The HPt domain-containing protein from Pseudomonadota poses a problem of mixed chemistry. The site, formed mostly by helices, sets leucine, isoleucine and valine side chains among threonines, amides and aspartates, so a binder has to cover nonpolar surface while accommodating the polar groups beside it. All structures and binding effects described here are computed, and none is measured experimentally.

The target sequence is: MYVTSLPKNILSTLINLGHGDNTTLNTIIGLYRDQAPNMIAHIKLSASEKESQELKNAAHKFKGVCMNLGFTPLGDICADIETAGLQRNYVRVNALCTQLEDLHTLLISRMLSLSHG

The starting design, a helical minibinder of 70 residues, is: SADAVARAVLRETARLAEQSSPSTKRGIERLRGAYIERRRRIGPLLSEAEQIREARALLPKVLLLLRIFG

Here is the predicted structure of the unmutated complex.
Amino acid sequence: MYVTSLPKNILSTLINLGHGDNTTLNTIIGLYRDQAPNMIAHIKLSASEKESQELKNAAHKFKGVCMNLGFTPLGDICADIETAGLQRNYVRVNALCTQLEDLHTLLISRMLSLSHG
Amino acid sequence: SADAVARAVLRETARLAEQSSPSTKRGIERLRGAYIERRRRIGPLLSEAEQIREARALLPKVLLLLRIFG
């Protein structure tokens, strides 16, 4: 298992969640990879439809996943999406969604080096 | 007994898996499967206390998946 340039607090949180058990760590990573694309797509769809309540709900849910995993920068973007959505500032929401996708993609590429079988 | 604890934990984690989304259920089943295989291979070499400790470790891991993704 190789450690890449993940922020120290994210890496520390993932290691602690695994509790020294690579099976648990790999399972957590796998679930995030399986579920995050659909959760991000839900946020983007809600934004494109200008559904403020659904956007808030979708962003809040993904924020919870991110914060539980220590992905604080992603969670912070989700919180900003919630705020911008309540203000009906969809120009900002769409810019934040792009930032969210970009950071998620970077995180996924870095997480692949943590797994082994 | 260690067998009683293992059976109880496996029963409860199976119930939790069946109540979960398909993706989360697959994750729970991976954790259950790893425990079952280790119990089969290594369990007979462990003391009863060690077997109980390993059995009891499974449920918190499953609850962790549910807390994050549930």

Target residues are always identified as such, and all others belong to the binder. Each design is made from the current lead and compared with it, beginning with the starting sequence.

The first design carries I68N and F69S at the end of helix 3. I68 lies against target L17, N68 and L69, while F69 covers target I28, L31, Y32, Q35 and V65. The result is a far poorer predicted binder. No reliable bound arrangement emerges, probably because polar side chains cannot replace the nonpolar bulk that covers this patch.

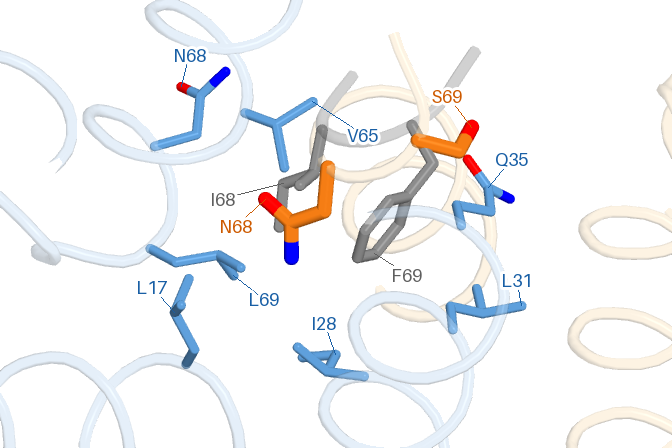
I68N and F69S are laid onto the earlier pose near target L17, I28, L31, Q35, V65, N68 and L69, with old side chains gray, new ones orange and target residues blue. Dashes in these pictures mark polar contacts in a single prediction; the description keeps to bonds found in a majority of the models.

L64M replaces a helix 3 leucine that touches target L17. The design comes out ahead in the prediction and becomes the current lead. M64 keeps that contact and adds target I28, suggesting that the longer, flexible chain reaches further across the nonpolar surface. Elsewhere, K61 gains target T24, I68 gains target V65 and F69 gains target L69, while R26 loses its salt bridge to target D34 and L65 leaves target T27.

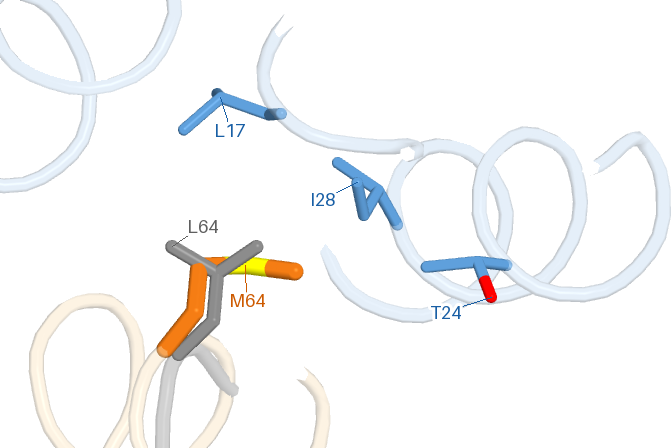
L64M is shown with target L17, T24 and I28.

A57L enlarges a helix 3 residue that has no lasting contact with the target. The edit is predicted to be harmless but brings no gain, and it is not kept. The leucine also fails to engage the target, which may explain the lack of effect.

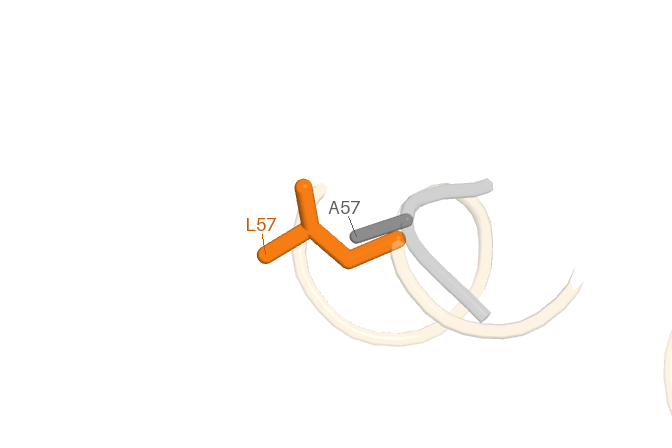
A57L is shown with no target residue near enough to draw.

K61A removes a helix 3 lysine that forms a salt bridge with target D21 and rests against target H19 and T24. This design is expected to be a much weaker binder. Alanine retains none of these interactions. Since the edit stands alone, the loss traces to the lysine, whose charge and long chain both appear suited to this acidic loop.

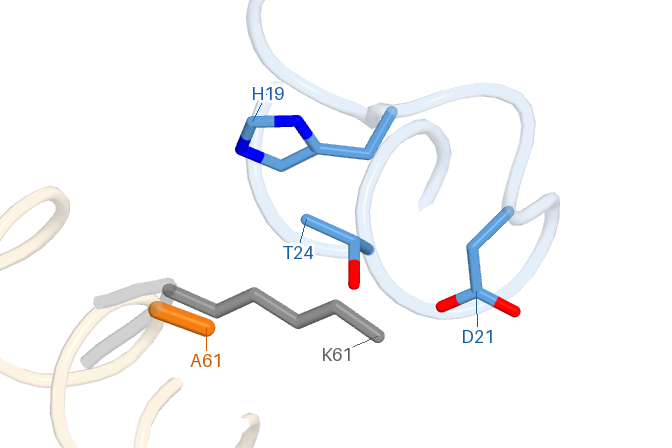
K61A is shown with target H19, D21 and T24.

The next design combines Y35F in helix 2 with V62A and L66V in helix 3, all at positions without persistent target contact. It comes out behind in the prediction. The new residues also stay clear of the target, so the contacts do not explain the result.

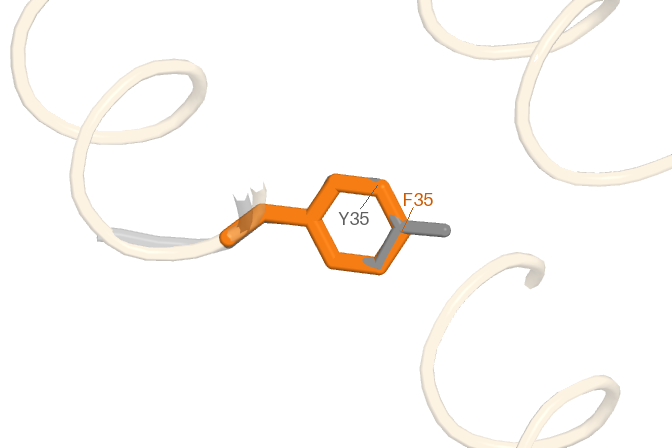
Y35F is shown with no target residue within drawing range.

R30S, P60D and F69W are made together. R30 in helix 2 grazes target T23, N26 and T27, P60 in helix 3 is off the interface, and F69 occupies the patch around target L31 and Y32. The combination is predicted to be harmful. W69 keeps the partners of phenylalanine, S30 brushes target T23 and T27, and D60 has no partner. However, binder L31 loses target T23 and I68 loses target L17. The larger ring may displace its neighbours, though its effect is not isolated.

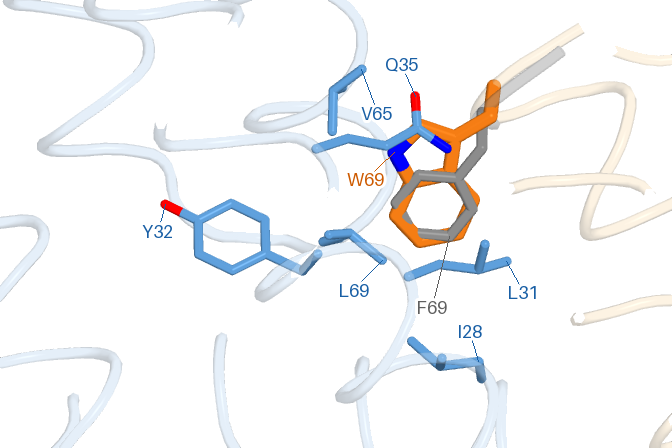
F69W is shown with target I28, L31, Y32, Q35, V65 and L69.

A57L returns alongside V9S in helix 1 and P60A, with none of the replaced residues holding a target contact. This design is a better predicted binder, and all three edits pass into the current lead. L57 now rests on target H19 and K61 gains a hydrogen bond to target T24, while S9 and A60 remain off the interface. Because A57L alone is neutral, a companion edit seems necessary. Removing the proline may let helix 3 settle closer to the target loop.

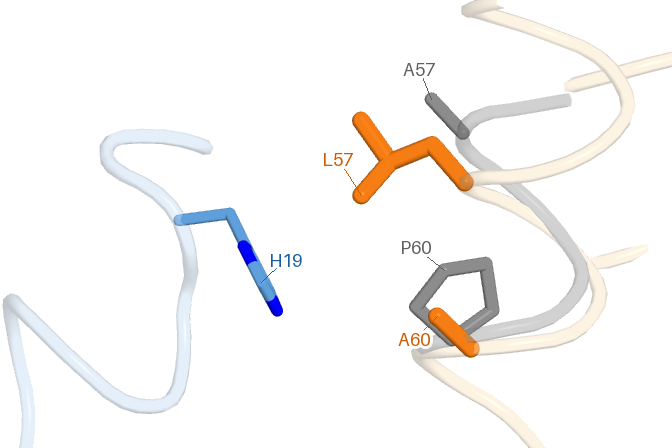
A57L and P60A are shown with target H19.

S21N alters a loop serine that skims target Q35, and L45R alters a helix 2 leucine outside the interface. The pair is predicted to be helpful and joins the current lead. N21 still only skims target Q35, and R45 finds no target partner, leaving the gain unexplained by contacts.

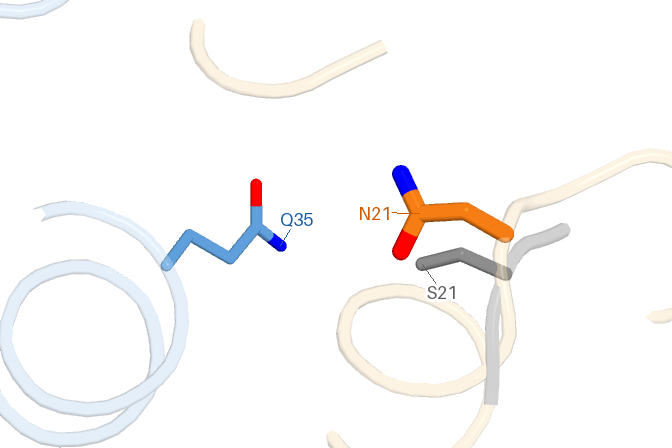
S21N is shown with target Q35.

M64Y and L65Q change adjacent helix 3 residues, of which M64 meets target L17 and I28 and L65 meets target L31. The design falls far behind in the prediction. Y64 keeps only target L17, Q65 touches target T27 and L31, and A34 gains target T23. L57 and K61 both lose target H19, and I68 loses target L17. A rigid ring and a polar amide on this nonpolar face plausibly shift the whole helix.

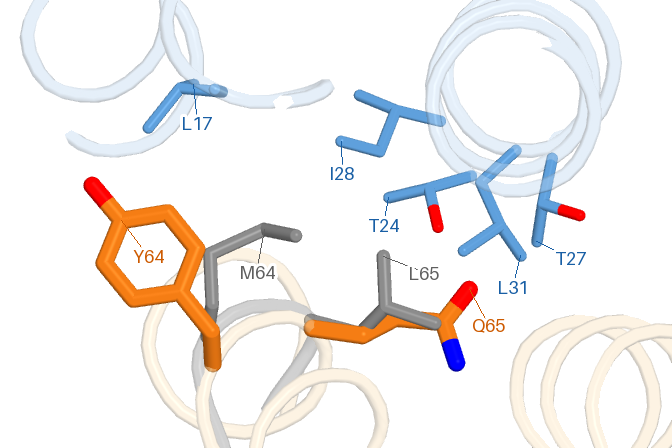
M64Y and L65Q are shown with target L17, T24, T27, I28 and L31.

In helix 2, S23F replaces a serine that hydrogen bonds to target Q35, and G27L replaces a glycine lying just within reach of target T27 and L31. Much weaker binding is expected. The design has no dependable placement on the target, perhaps because the bond is lost and large side chains crowd a close approach between helices.

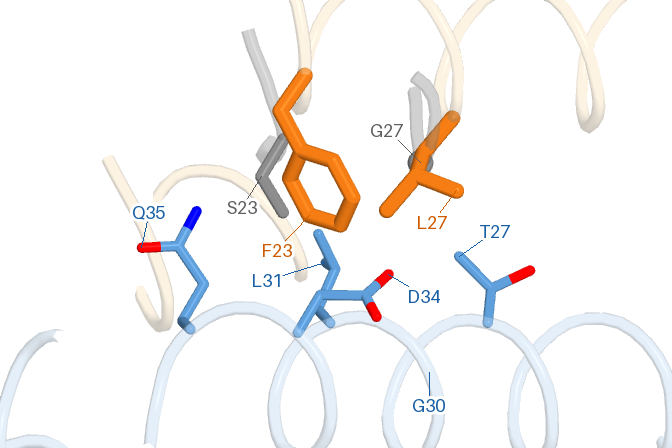
S23F and G27L are shown with target T27, G30, L31, D34 and Q35.

R56K, at a helix 3 position away from the target, is paired with M64A, where methionine spans target L17 and I28. The outcome is a poorer predicted binder. Neither new residue holds a contact, although L65 picks up target I28. Lost methionine packing is the likelier cause, since R56K preserves its charge.

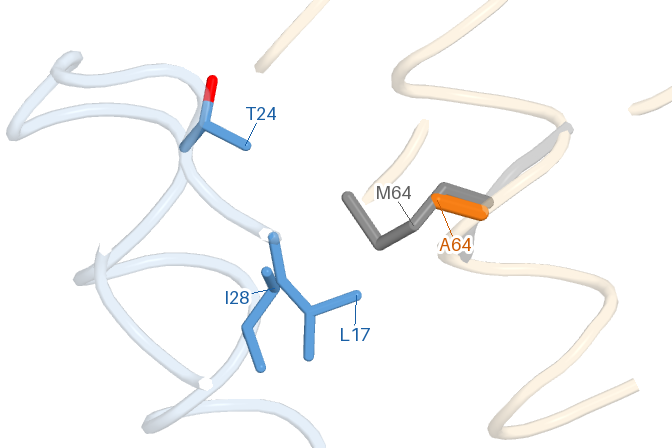
M64A is shown with target L17, T24 and I28.

Another design carries R30N, L57T and I68Y. R30 lightly touches target T23, N26 and T27, L57 rests on target H19, and I68 sits among target L17, V65, N68 and L69. Together the edits are predicted to be very harmful. N30 remains peripheral, T57 loses target H19, and Y68 loses target V65. A salt bridge from R26 to target D34 and contact between A34 and target T23 do not compensate. Threonine may be too short, and tyrosine the wrong shape for the space that isoleucine fills.

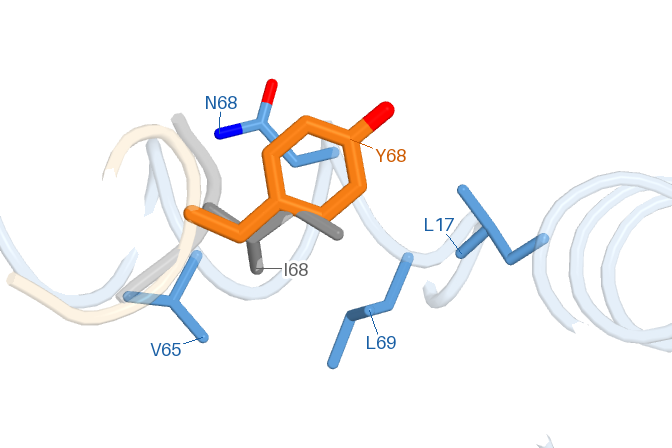
I68Y is shown with target L17, V65, N68 and L69.

S23V and T24F replace the helix 2 residues that hydrogen bond to target Q35. This design comes out far behind the current lead in the prediction. V23 lies against target D34 and F24 against target L31, but neither side chain can bond to the glutamine amide. The added nonpolar contact appears a poor exchange for that pairing.

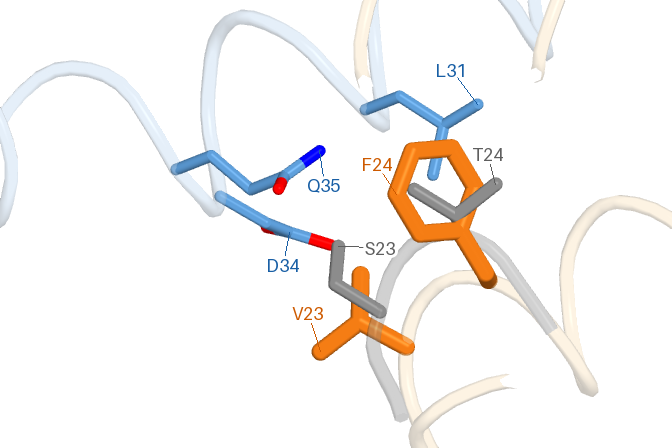
S23V and T24F are shown with target L31, D34 and Q35.

L31F changes the helix 2 leucine that contacts target T24 and T27, while I68F changes the isoleucine beside target L17, V65, N68 and L69. A far poorer predicted binder results. F31 keeps its partners, but F68 loses target V65, and L57 and K61 lose target H19, even as S23 and R26 gain polar links to target D34. The parallel with tyrosine suggests that rings fit position 68 badly, although neither is tested alone.

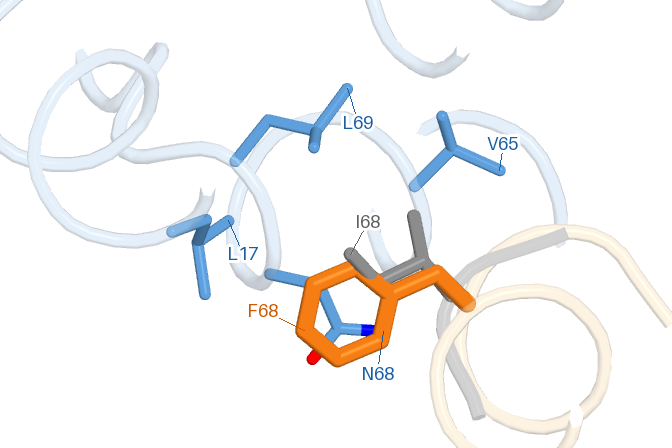
I68F is shown with target L17, V65, N68 and L69.

N21S reverses the loop edit at the fringe of target Q35, and L57M replaces the leucine on target H19. Predicted binding is essentially unchanged, and the current lead stands. Both new residues reproduce the old contacts. Methionine thus seems an adequate cover for the histidine, and asparagine may matter little at position 21.

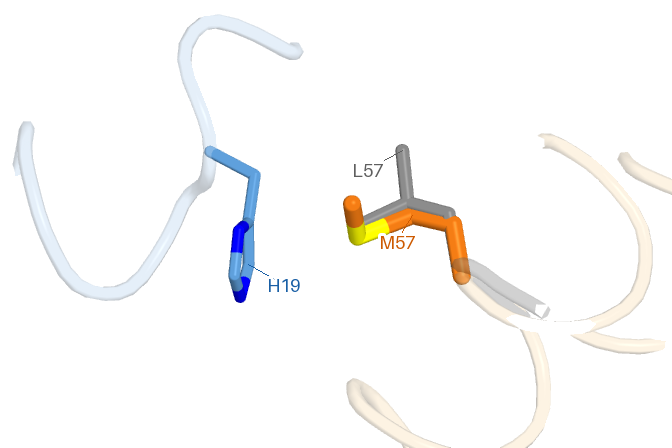
L57M is shown with target H19.

S23R, R26Q and L57E alter residues that respectively bond to target Q35, graze target D34 and cover target H19. The design is expected to be a weaker binder. R23 lies along target D34 and Q35 without the hydrogen bond, Q26 is out of contact, and E57 scarcely reaches target H19. Both the missing bond and the reduced cover could contribute.

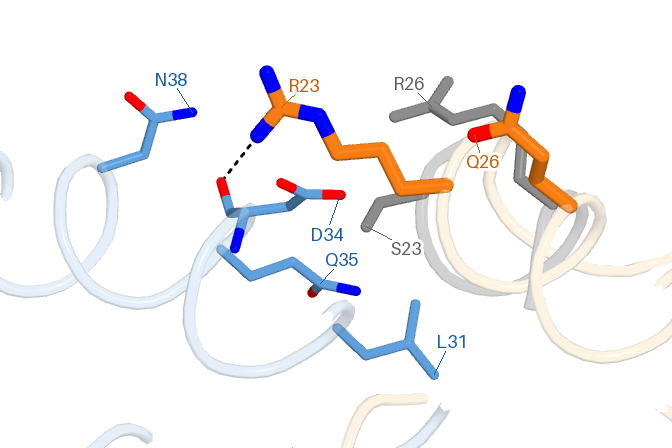
S23R and R26Q are shown with target L31, D34, Q35 and N38.

A34K lengthens a helix 2 alanine that just reaches target T23. The design comes out level in the prediction and is not adopted. K34 makes fuller contact with target T23, and S23 gains a hydrogen bond to target D34. These additions may be too exposed to water to count for much.

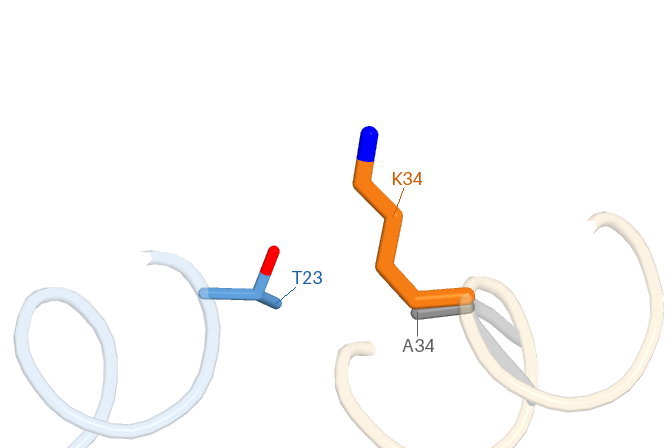
A34K is shown with target T23.

T24Y, K61L and R67Y come together in one design. Binder T24 bonds to target Q35, K61 engages target H19, D21 and T24, and R67 in helix 3 brushes target L17 and N68. The set is predicted to be severely harmful, and no credible complex is obtained. Loss of the lysine is a likely contributor, given the K61A result.

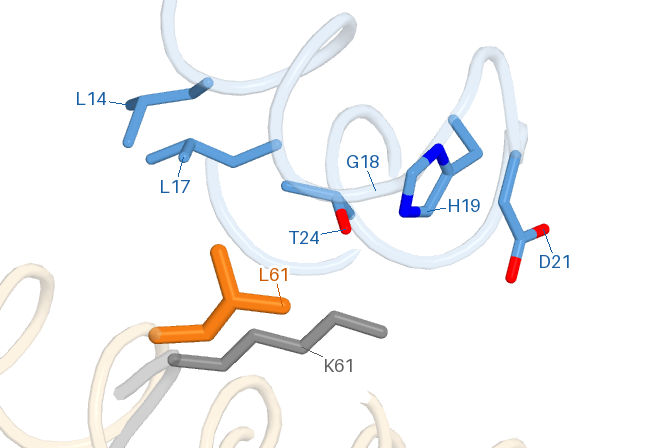
K61L is shown with target L14, L17, G18, H19, D21 and T24.

S23N changes the serine bonded to target Q35, and F69V changes the ring that covers target I28, L31, Y32, Q35, V65 and L69. This design is expected to bind much more weakly. Its position on the target is uncertain. Valine is probably too small for the patch, though asparagine may also disturb the hydrogen bonding.

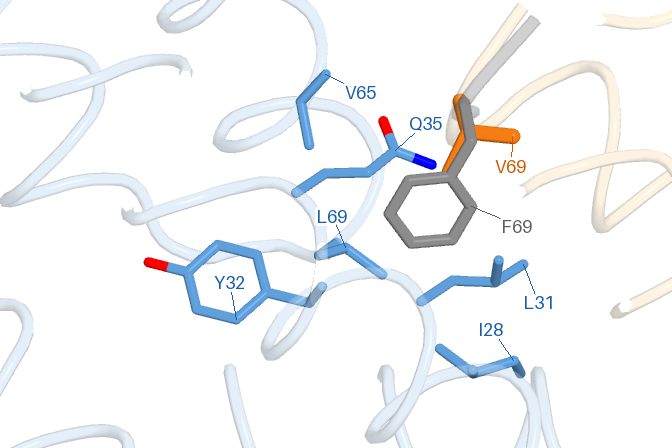
F69V is shown with target I28, L31, Y32, Q35, V65 and L69.

The best design overall carries V9S, S21N, L45R, A57L, P60A and L64M. It is a far better predicted binder than the starting design, and its interface is modelled with confidence.

Its sequence is: SADAVARASLRETARLAEQSNPSTKRGIERLRGAYIERRRRIGPRLSEAEQIREARLLLAKVLMLLRIFG

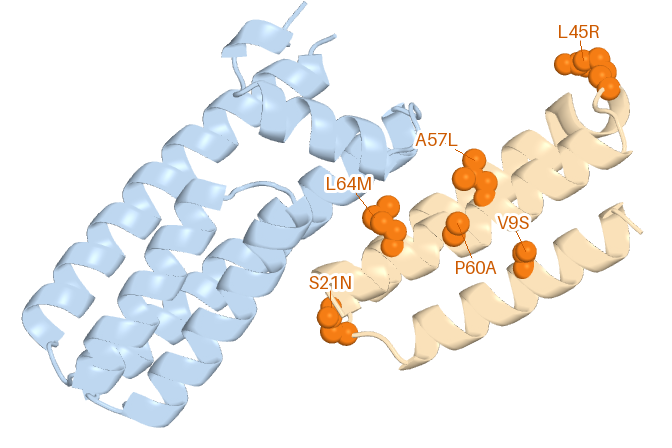
The final complex is shown with the target pale blue, the binder pale orange and the side chains that differ from the start as orange spheres.

The predictions favor a nonpolar face on helix 3 with well-matched shapes: phenylalanine at 69 for the patch around target L31 and Y32, isoleucine at 68 reaching target V65, flexible methionine at 64 across target L17 and I28, and leucine at 65 on target L31. Around this core they favor lysine at 61 for target D21, leucine or methionine at 57 over target H19, leucine at 31 against target T24 and T27, and small hydroxyl side chains at 23 and 24 for target Q35.

They argue most directly against removing K61. On the evidence of combined edits, they also disfavor small or polar residues in the core, rings at 64 or 68, tryptophan at 69, and added bulk at 23, 24 or 27. Extra polar contacts with target D34 are not predicted to make up for a disturbed core.